A helical minibinder against a deazaflavin-dependent oxidoreductase

An arginine in a surface loop, set between a glutamate and a histidine, was the most distinctive residue of the site. It belonged to the target, a nitroreductase family deazaflavin-dependent oxidoreductase from Actinomycetes, which was paired with a minibinder of 75 residues. All structures and binding outcomes described here were computed, and none was measured in an experiment.

Target sequence: MPANSAERNERIIASFRSHGGDVPLENFGKRLILLHHCGNVSGREYVTPLVALRDDEDTWFIAASAGGTERHPAWYLNLTARPRTTIETPDGVESVSVIDLDEPERSQAWAKFESPLHNVEHANFRSYQERTSRTIPVVALRRATEVPS

Starting binder sequence: SRRARLLERYEELDEEQEMLNFIIEKYEKGYTLAQIAQMVPKSAKPLLKSAADLEKAKRMFKAIEREMVAIEKQL

A model of the two together, with the target as the first chain:
């Protein structure tokens, strides 16, 4: 039997890719992006489904909440070690720059995550901040002016 | 290097904590230990032999969290 957390992510990713970013599983709808990131040591590429909030046409926010634990998720360390990455969104694949937000921008973005409109059964962001003394990082992903490879 | 070793350990701990979180979450949702044992790798099954093993899983979850925080401070 495969590990369920990895298996759950694979099911979410497959639903995302098969249905133009719509993931009815766990009522995610079109709230997710697929974050591509690379292990700092292994060089292995990972794809992690995350709730993302659209700030404007060119910017997405993601939060390193890790379920309200006192530690950062590994994807945060992987992501912020590099200036750019790729995300998959309901509107397509995007090359984005990675900006680990400083205050006051972090707090402003975080307040948007705490809105009830973005809470799902397994992603209650206000509850996550209540569980931890850690300041939860928010990363801005900004659409890059990309040169074709 | 020391930084590379710490980051490799951090990634290993992240994966282990995710497995523990899955076990704890399923148990809290009402799954029996026998049901959960069918959903996890063989290496995780010793954590599922009794109700006392759930409390051990919760302690391990917290210990891993503390170690990851300690690694963060060294990076």
């Amino acid at each position: 039997m495969p590990a369920n957390s990895a298996e759950r992510n694979e099911r979410i990713i497959a639903s995302f890719r098969s249905h133009g970013g719509d993931v009815p599983l766990e009522n995610f709808g079109k709230r997710l992006i697929l974050l591509h990131h690379c292990g700092n040591v292994s060089g292995r590429e990972y794809v992690t489904p995350l709730v993302a909030l659209r700030d404007d046409e060119d910017t997405w926010f993601i939060a390193a909440s890790a379920g309200g634990t006192e530690r950062h998720p590994a994807w945060y360390l992987n992501l912020t070690a590099r200036p750019r990455t790729t995300i998959e969104t309901p509107d397509g694949v995007e090359s984005v720059s990675v900006i680990d937000l400083d205050e006051p921008e972090r707090s402003q973005a975080w307040a948007k995550f705490e809105s009830p409109l973005h809470n799902v059964e397994h992603a209650n962001f206000r509850s996550y901040q209540e569980r931890t003394s850690r300041t939860i990082p928010v990363v801005a992903l900004r659409r890059a002016t990309e040169v074709p490879s | 290097s020391r930084r590379a070793r710490l980051l490799e350990r951090y990634e290993e701990l992240d994966e282990e904590q995710e497995m523990l979180n899955f076990i704890i979450e399923k148990y809290e949702k009402g799954y029996t230990l026998a049901q959960i044992a069918q959903m996890v790798p063989k290496s995780a099954k010793p954590l599922l032999k009794s109700a006392a093993d759930l409390e051990k899983a919760k302690r391990m979850f917290k210990a891993i969290e503390r170690e990851m925080v300690a690694i963060e401070k060294q990076l």

In the starting model, that arginine, R71, formed a salt bridge with binder D14 and a hydrogen bond with binder Q17, both in helix 1, while M68 and V69 of the binder's helix 4 lay against it. Each candidate was made from the baseline, the best design up to that point, and its mutations were carried forward only if it became the new baseline.

1. The first candidate carried A4->F/E65->Y. Binder A4, in helix 1, had grazed target V41, while E65, in helix 4, had rested on target T69 and E70 and hydrogen-bonded to the E70 backbone. With the pair introduced, predicted affinity fell sharply, and no reliable binding pose emerged. Loss of the hydrogen bond or crowding by either ring could have been responsible.

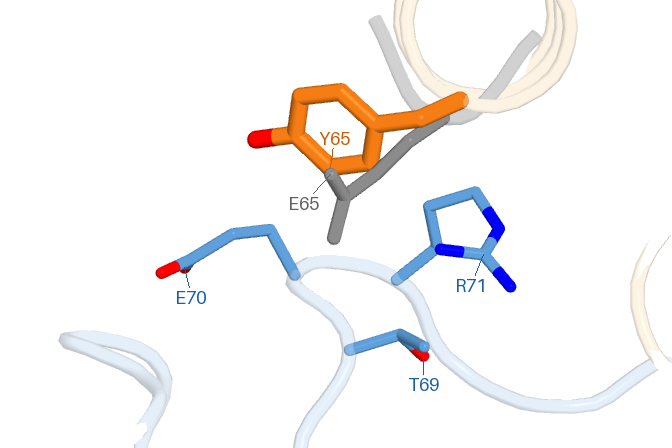
E65->Y beside target T69, E70 and R71, with the old side chain in gray, the new one in orange and target residues in blue. In every panel, a dashed line is a polar contact in that particular model; the discussion ignores those that don't recur across predictions.

2. L7->I changed a helix 1 leucine that had leaned on target N40. The variant lost predicted affinity and could not be placed on the target with confidence. Isoleucine branches closer to the backbone, which may have suited the helix or the local fit less well.

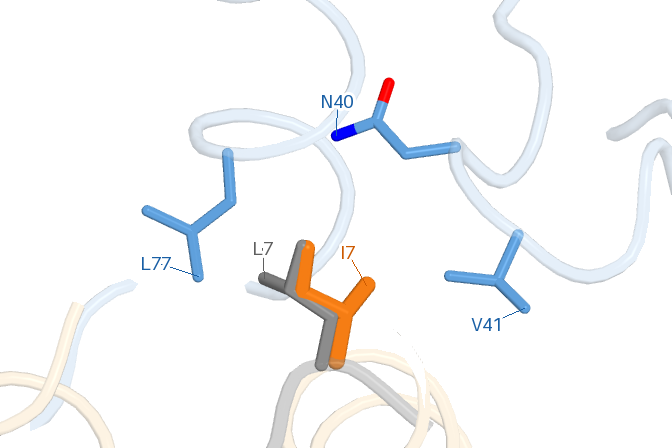
L7->I with target N40, V41 and L77.

3. E16->Q removed a charge from a helix 1 position that had made no lasting contact with the target. In the modelled complex, the variant bound more favorably than the baseline and replaced it. The binder shifted, and Q16 met target P2. Binder D14 gained contact with target P73 and a hydrogen bond to the A74 backbone, and binder E11 reached target Y46, although contacts with target N40 and N4 were given up. The benefit may have come from this reseating as much as from the amide itself.

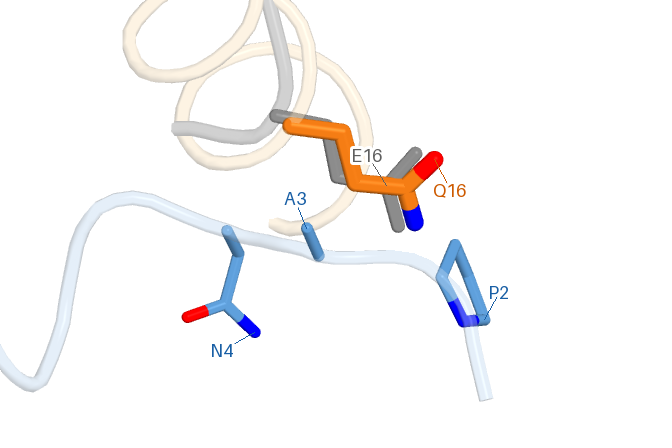
E16->Q near target P2, A3 and N4, with the old binder laid onto the new pose.

4. The next candidate combined M19->I/S43->K. Binder M19, in helix 1, had lain across target A3, N4, S5 and R8, and S43, in helix 3, had just brushed target A3. Computed binding was worse than that of the baseline. Neither new side chain held a contact, and in the shifted pose binder E11 and D14 lost their recent gains. Poorer packing against the target's N-terminal segment was a likely cause, but this candidate could not separate the two mutations.

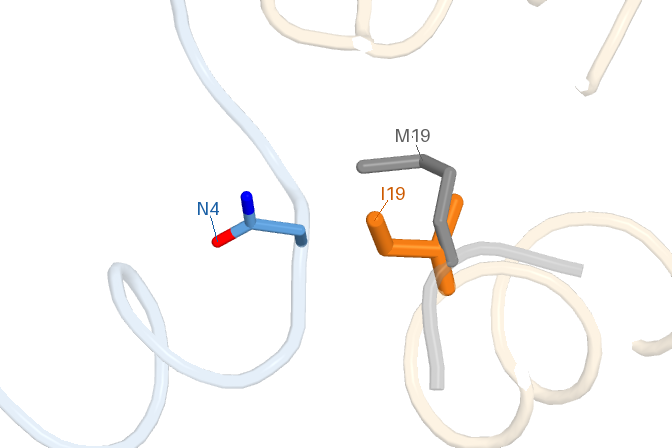
M19->I near target N4, with the old binder laid onto the new pose.

5. Q17->N/F22->Y altered two helix 1 residues. Q17 had hydrogen-bonded to target R71, and F22 had touched target R8, E26 and H122. The pair made for a better predicted binder, which became the baseline. N17 kept the hydrogen bond and also nestled against R71, while Y22 stayed on R8 and E26 and added a hydrogen bond to the latter. Binder N21 and S43 gained hydrogen bonds to target R131 and E7, respectively. The richer polar network probably helped, though neither mutation could be credited alone.

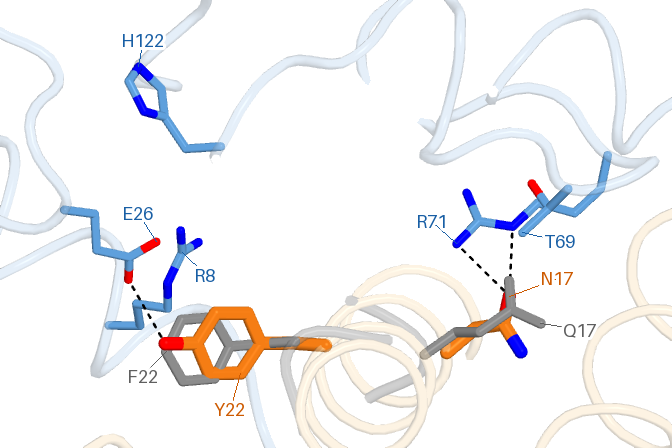
F22->Y and Q17->N with target R8, E26, T69, R71 and H122.

6. F61->Y added a hydroxyl to the helix 4 ring that had rested on target T69. The model suggested that this left affinity far lower than before, and it found no dependable pose. The position may have had neither room nor a partner for a polar group.

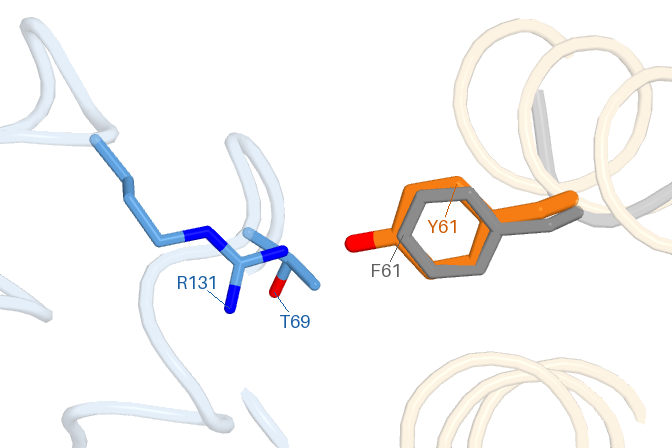
F61->Y near target T69 and R131, with the variant laid onto the earlier design's pose.

7. F61->M exchanged the same ring on target T69 for a flexible chain. With methionine introduced, computed affinity dropped steeply. M61 made no stable contact, binder N17 lost its hold on target R71, and binder M19 left target A3. Together with the tyrosine result, this pointed to a need for both the shape and the nonpolar edge of phenylalanine.

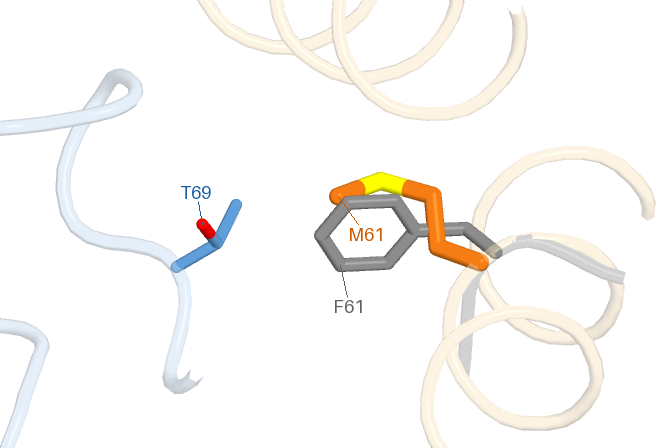
F61->M with target T69.

8. E18->K reversed the charge of a helix 1 residue that had hydrogen-bonded to target S5. The variant lost much of its predicted affinity. K18 only skimmed target R71, and the binder moved, separating its E11 from target Y46 and its D14 from target P73 and A74. Lysine could not accept a hydrogen bond from the serine and was probably repelled by the arginine.

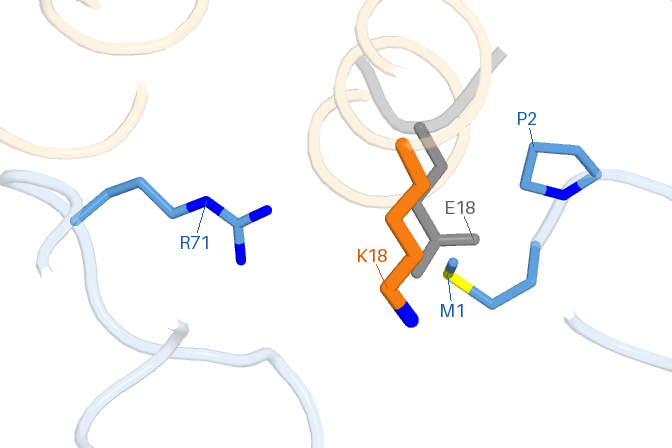
E18->K with target M1, P2 and R71, with the old binder laid onto the new pose.

9. E72->D shortened a helix 4 glutamate that had lain against target R71 and hydrogen-bonded to the backbone of target H72. In the modelled complex, the variant bound far less favorably than the baseline. D72 made only glancing contact with target H72 and L77, and binder N21 and Y22 lost their hydrogen bonds. Since the charge was unchanged, the shorter reach was the likely cause.

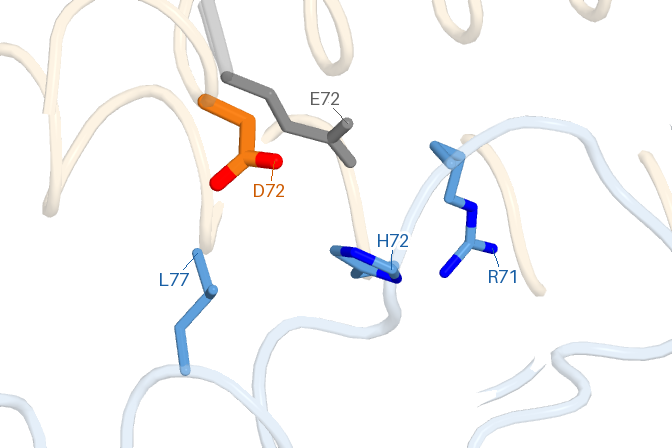
E72->D with target R71, H72 and L77.

10. E18->R put arginine in place of the binder glutamate that had bonded to target S5. Predicted binding was far worse than that of the baseline, with no well-defined pose. Both cations had now fared badly here, consistent with a preference for an acidic hydrogen-bond acceptor near target S5 and R71.

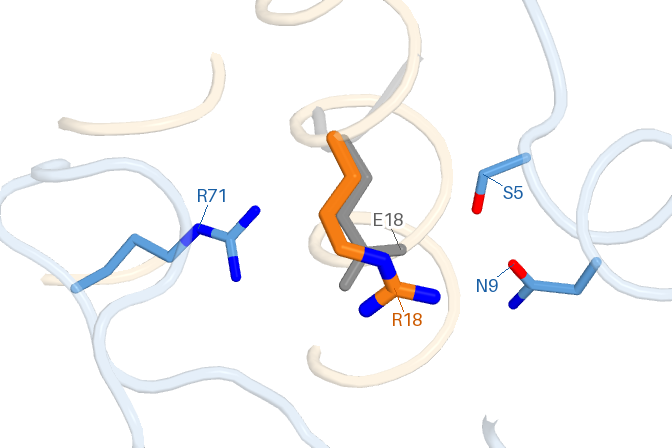
E18->R near target S5, N9 and R71, with the variant laid onto the earlier design's pose.

11. E65->R replaced the helix 4 residue that had touched target E70 and hydrogen-bonded to its backbone. The mutation made for a much worse predicted binder, whose placement was uncertain. Although arginine might seem a natural partner for E70, the original bond had been to the main chain, and it probably required an acceptor that arginine could not supply.

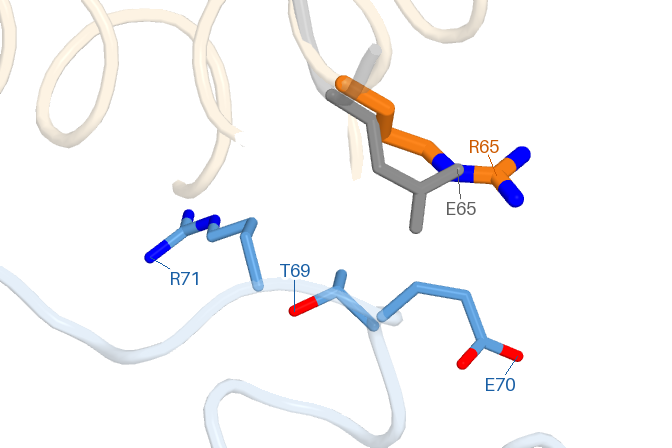
E65->R near target T69, E70 and R71, with the variant laid onto the earlier design's pose.

12. M68->S put a small polar residue in helix 4, where methionine had flanked target R71. The model suggested that this left affinity much lower. S68 still touched R71, but binder N17 lost both its packing and its hydrogen bond there. The bulk of methionine may have held the arginine in position for its other partners.

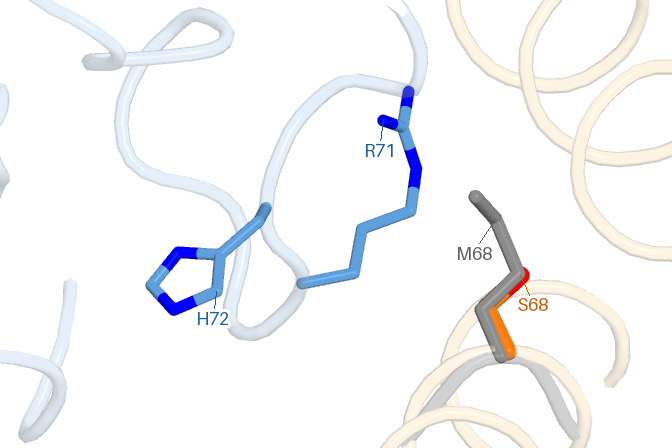
M68->S with target R71 and H72.

13. E11->K reversed a helix 1 charge. The glutamate had hydrogen-bonded to target Y46 and sat against Y46 and A74. With lysine introduced, predicted affinity fell a long way, and no convincing pose remained. Loss of an acceptor for the tyrosine hydroxyl was a plausible reason.

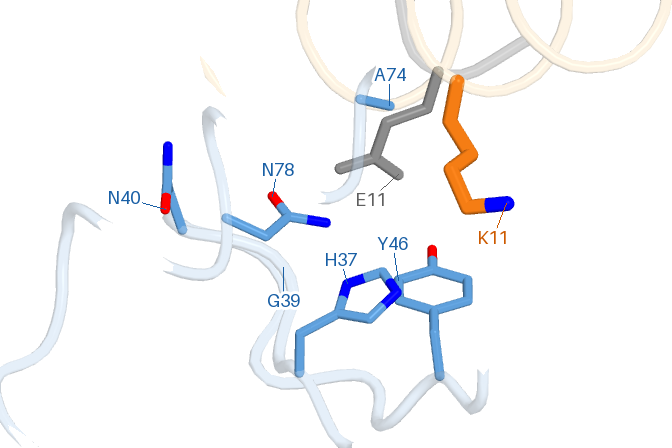
E11->K among target residues including N40, Y46, A74 and N78.

14. Y22->Q/L47->Q introduced two glutamines. Binder Y22 had lain on target R8 and E26 and hydrogen-bonded to E26, while L47, in helix 3, had scarcely reached target A3. The variant roughly kept its predicted affinity, and the baseline was retained. Q22 lightly touched target S5 and R8, Q47 had no steady partner, and a shift in pose broke the bonds from the binder's E15 backbone to target S5. The contacts did not explain why these losses cost so little.

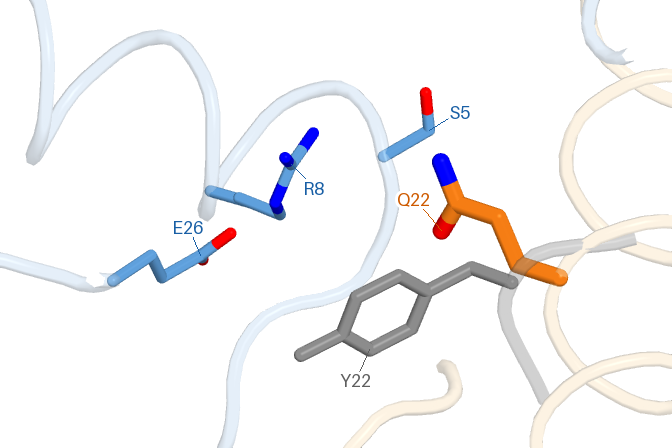
Y22->Q with target S5, R8 and E26.

15. M19->L changed the helix 1 methionine that had spanned target A3, N4, S5 and R8. In the modelled complex, the variant bound more favorably and became the new baseline. L19 kept all these partners but R8, and binder K26 formed a salt bridge with target E26, although binder L7 left target V41 and binder S43 lost its bond to target E7. The less flexible leucine may have fitted the N-terminal segment at lower entropic cost. Isoleucine, tried only in a pair, had not held these contacts, so the position of the branch perhaps mattered.

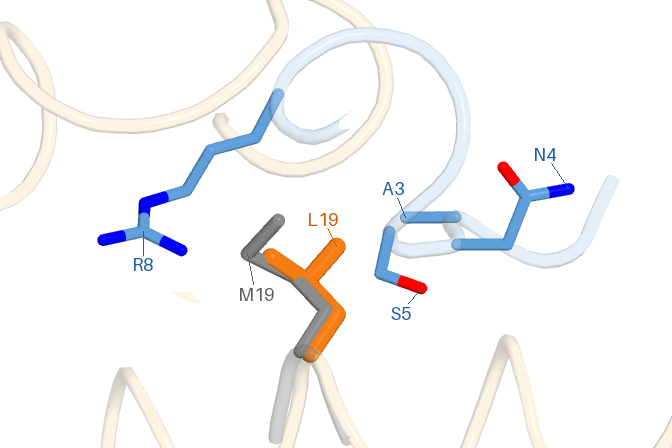
M19->L with target A3, N4, S5 and R8.

16. S43->K, now on its own, replaced a helix 3 serine that had settled against target A3. Computed binding was worse than that of the baseline. K43 found no lasting partner, binder E11 lost contacts with target Y46 and N78, and binder E15 parted from target N4. A small side chain seemed to suit this edge of the interface better.

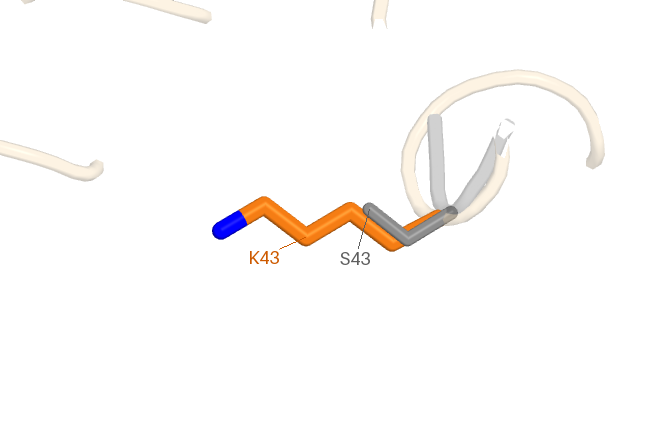
S43->K, with the old binder laid onto the new pose and no target residue close enough to be drawn.

17. E72->L placed a nonpolar residue in helix 4, where glutamate had touched target R71 and H72 and bonded to the H72 backbone. This made for a far worse predicted binder. L72 rested on target L77 instead, and binder L7 lost target N40. As with aspartate, the missing backbone hydrogen bond was the likely cause.

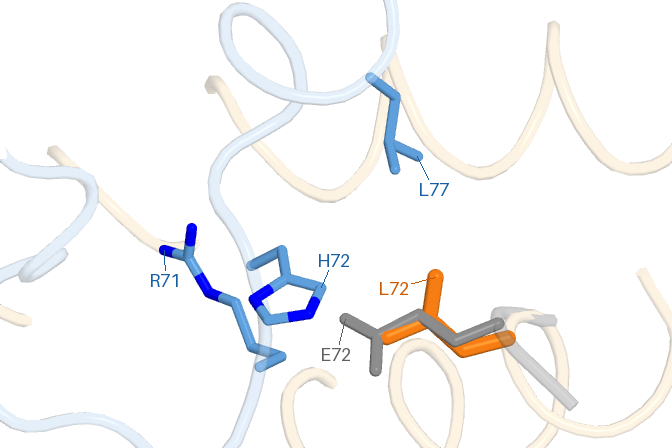
E72->L with target R71, H72 and L77.

The best design was candidate 15, which carried E16->Q/Q17->N/M19->L/F22->Y. It was predicted to bind far better than the starting design, with a confidently modelled interface.

Final binder sequence: SRRARLLERYEELDEQNELLNYIIEKYEKGYTLAQIAQMVPKSAKPLLKSAADLEKAKRMFKAIEREMVAIEKQL

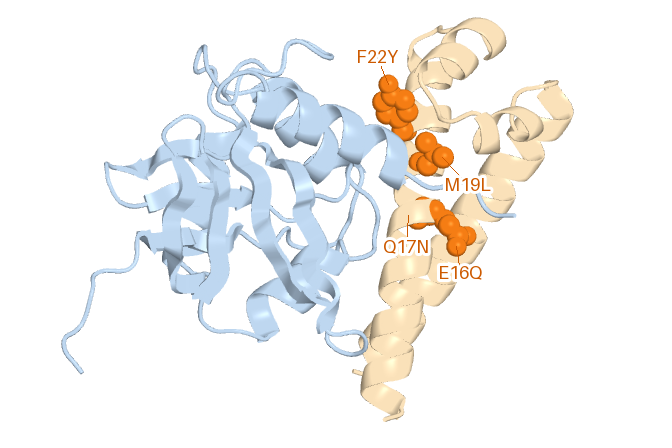
The whole final complex, with the target in pale blue, the binder in pale orange and the side chains that differ from the start as orange spheres.

The predictions favored a binder that enclosed target R71 and bonded to the backbone around it. On the binder, this meant an acid at 14, an amide at 17, nonpolar support from M68 and V69, and glutamates at 65 and 72 to reach the main chain, as Y10 also did. Glutamates were likewise preferred at binder positions 11 and 18, facing target Y46 and N78 in one case and S5 in the other, and phenylalanine at 61, against target T69. Along the target's N-terminal segment, the models favored a neutral glutamine at binder position 16, leucine at 19 and a small residue at 43. Binder position 22 appeared more tolerant, though it was changed only in pairs. The predictions argued against positive charge at binder positions 11, 18, 43 and 65, a shorter or nonpolar residue at 72, a small polar one at 68, isoleucine at 7, and either a hydroxyl or a flexible chain at 61.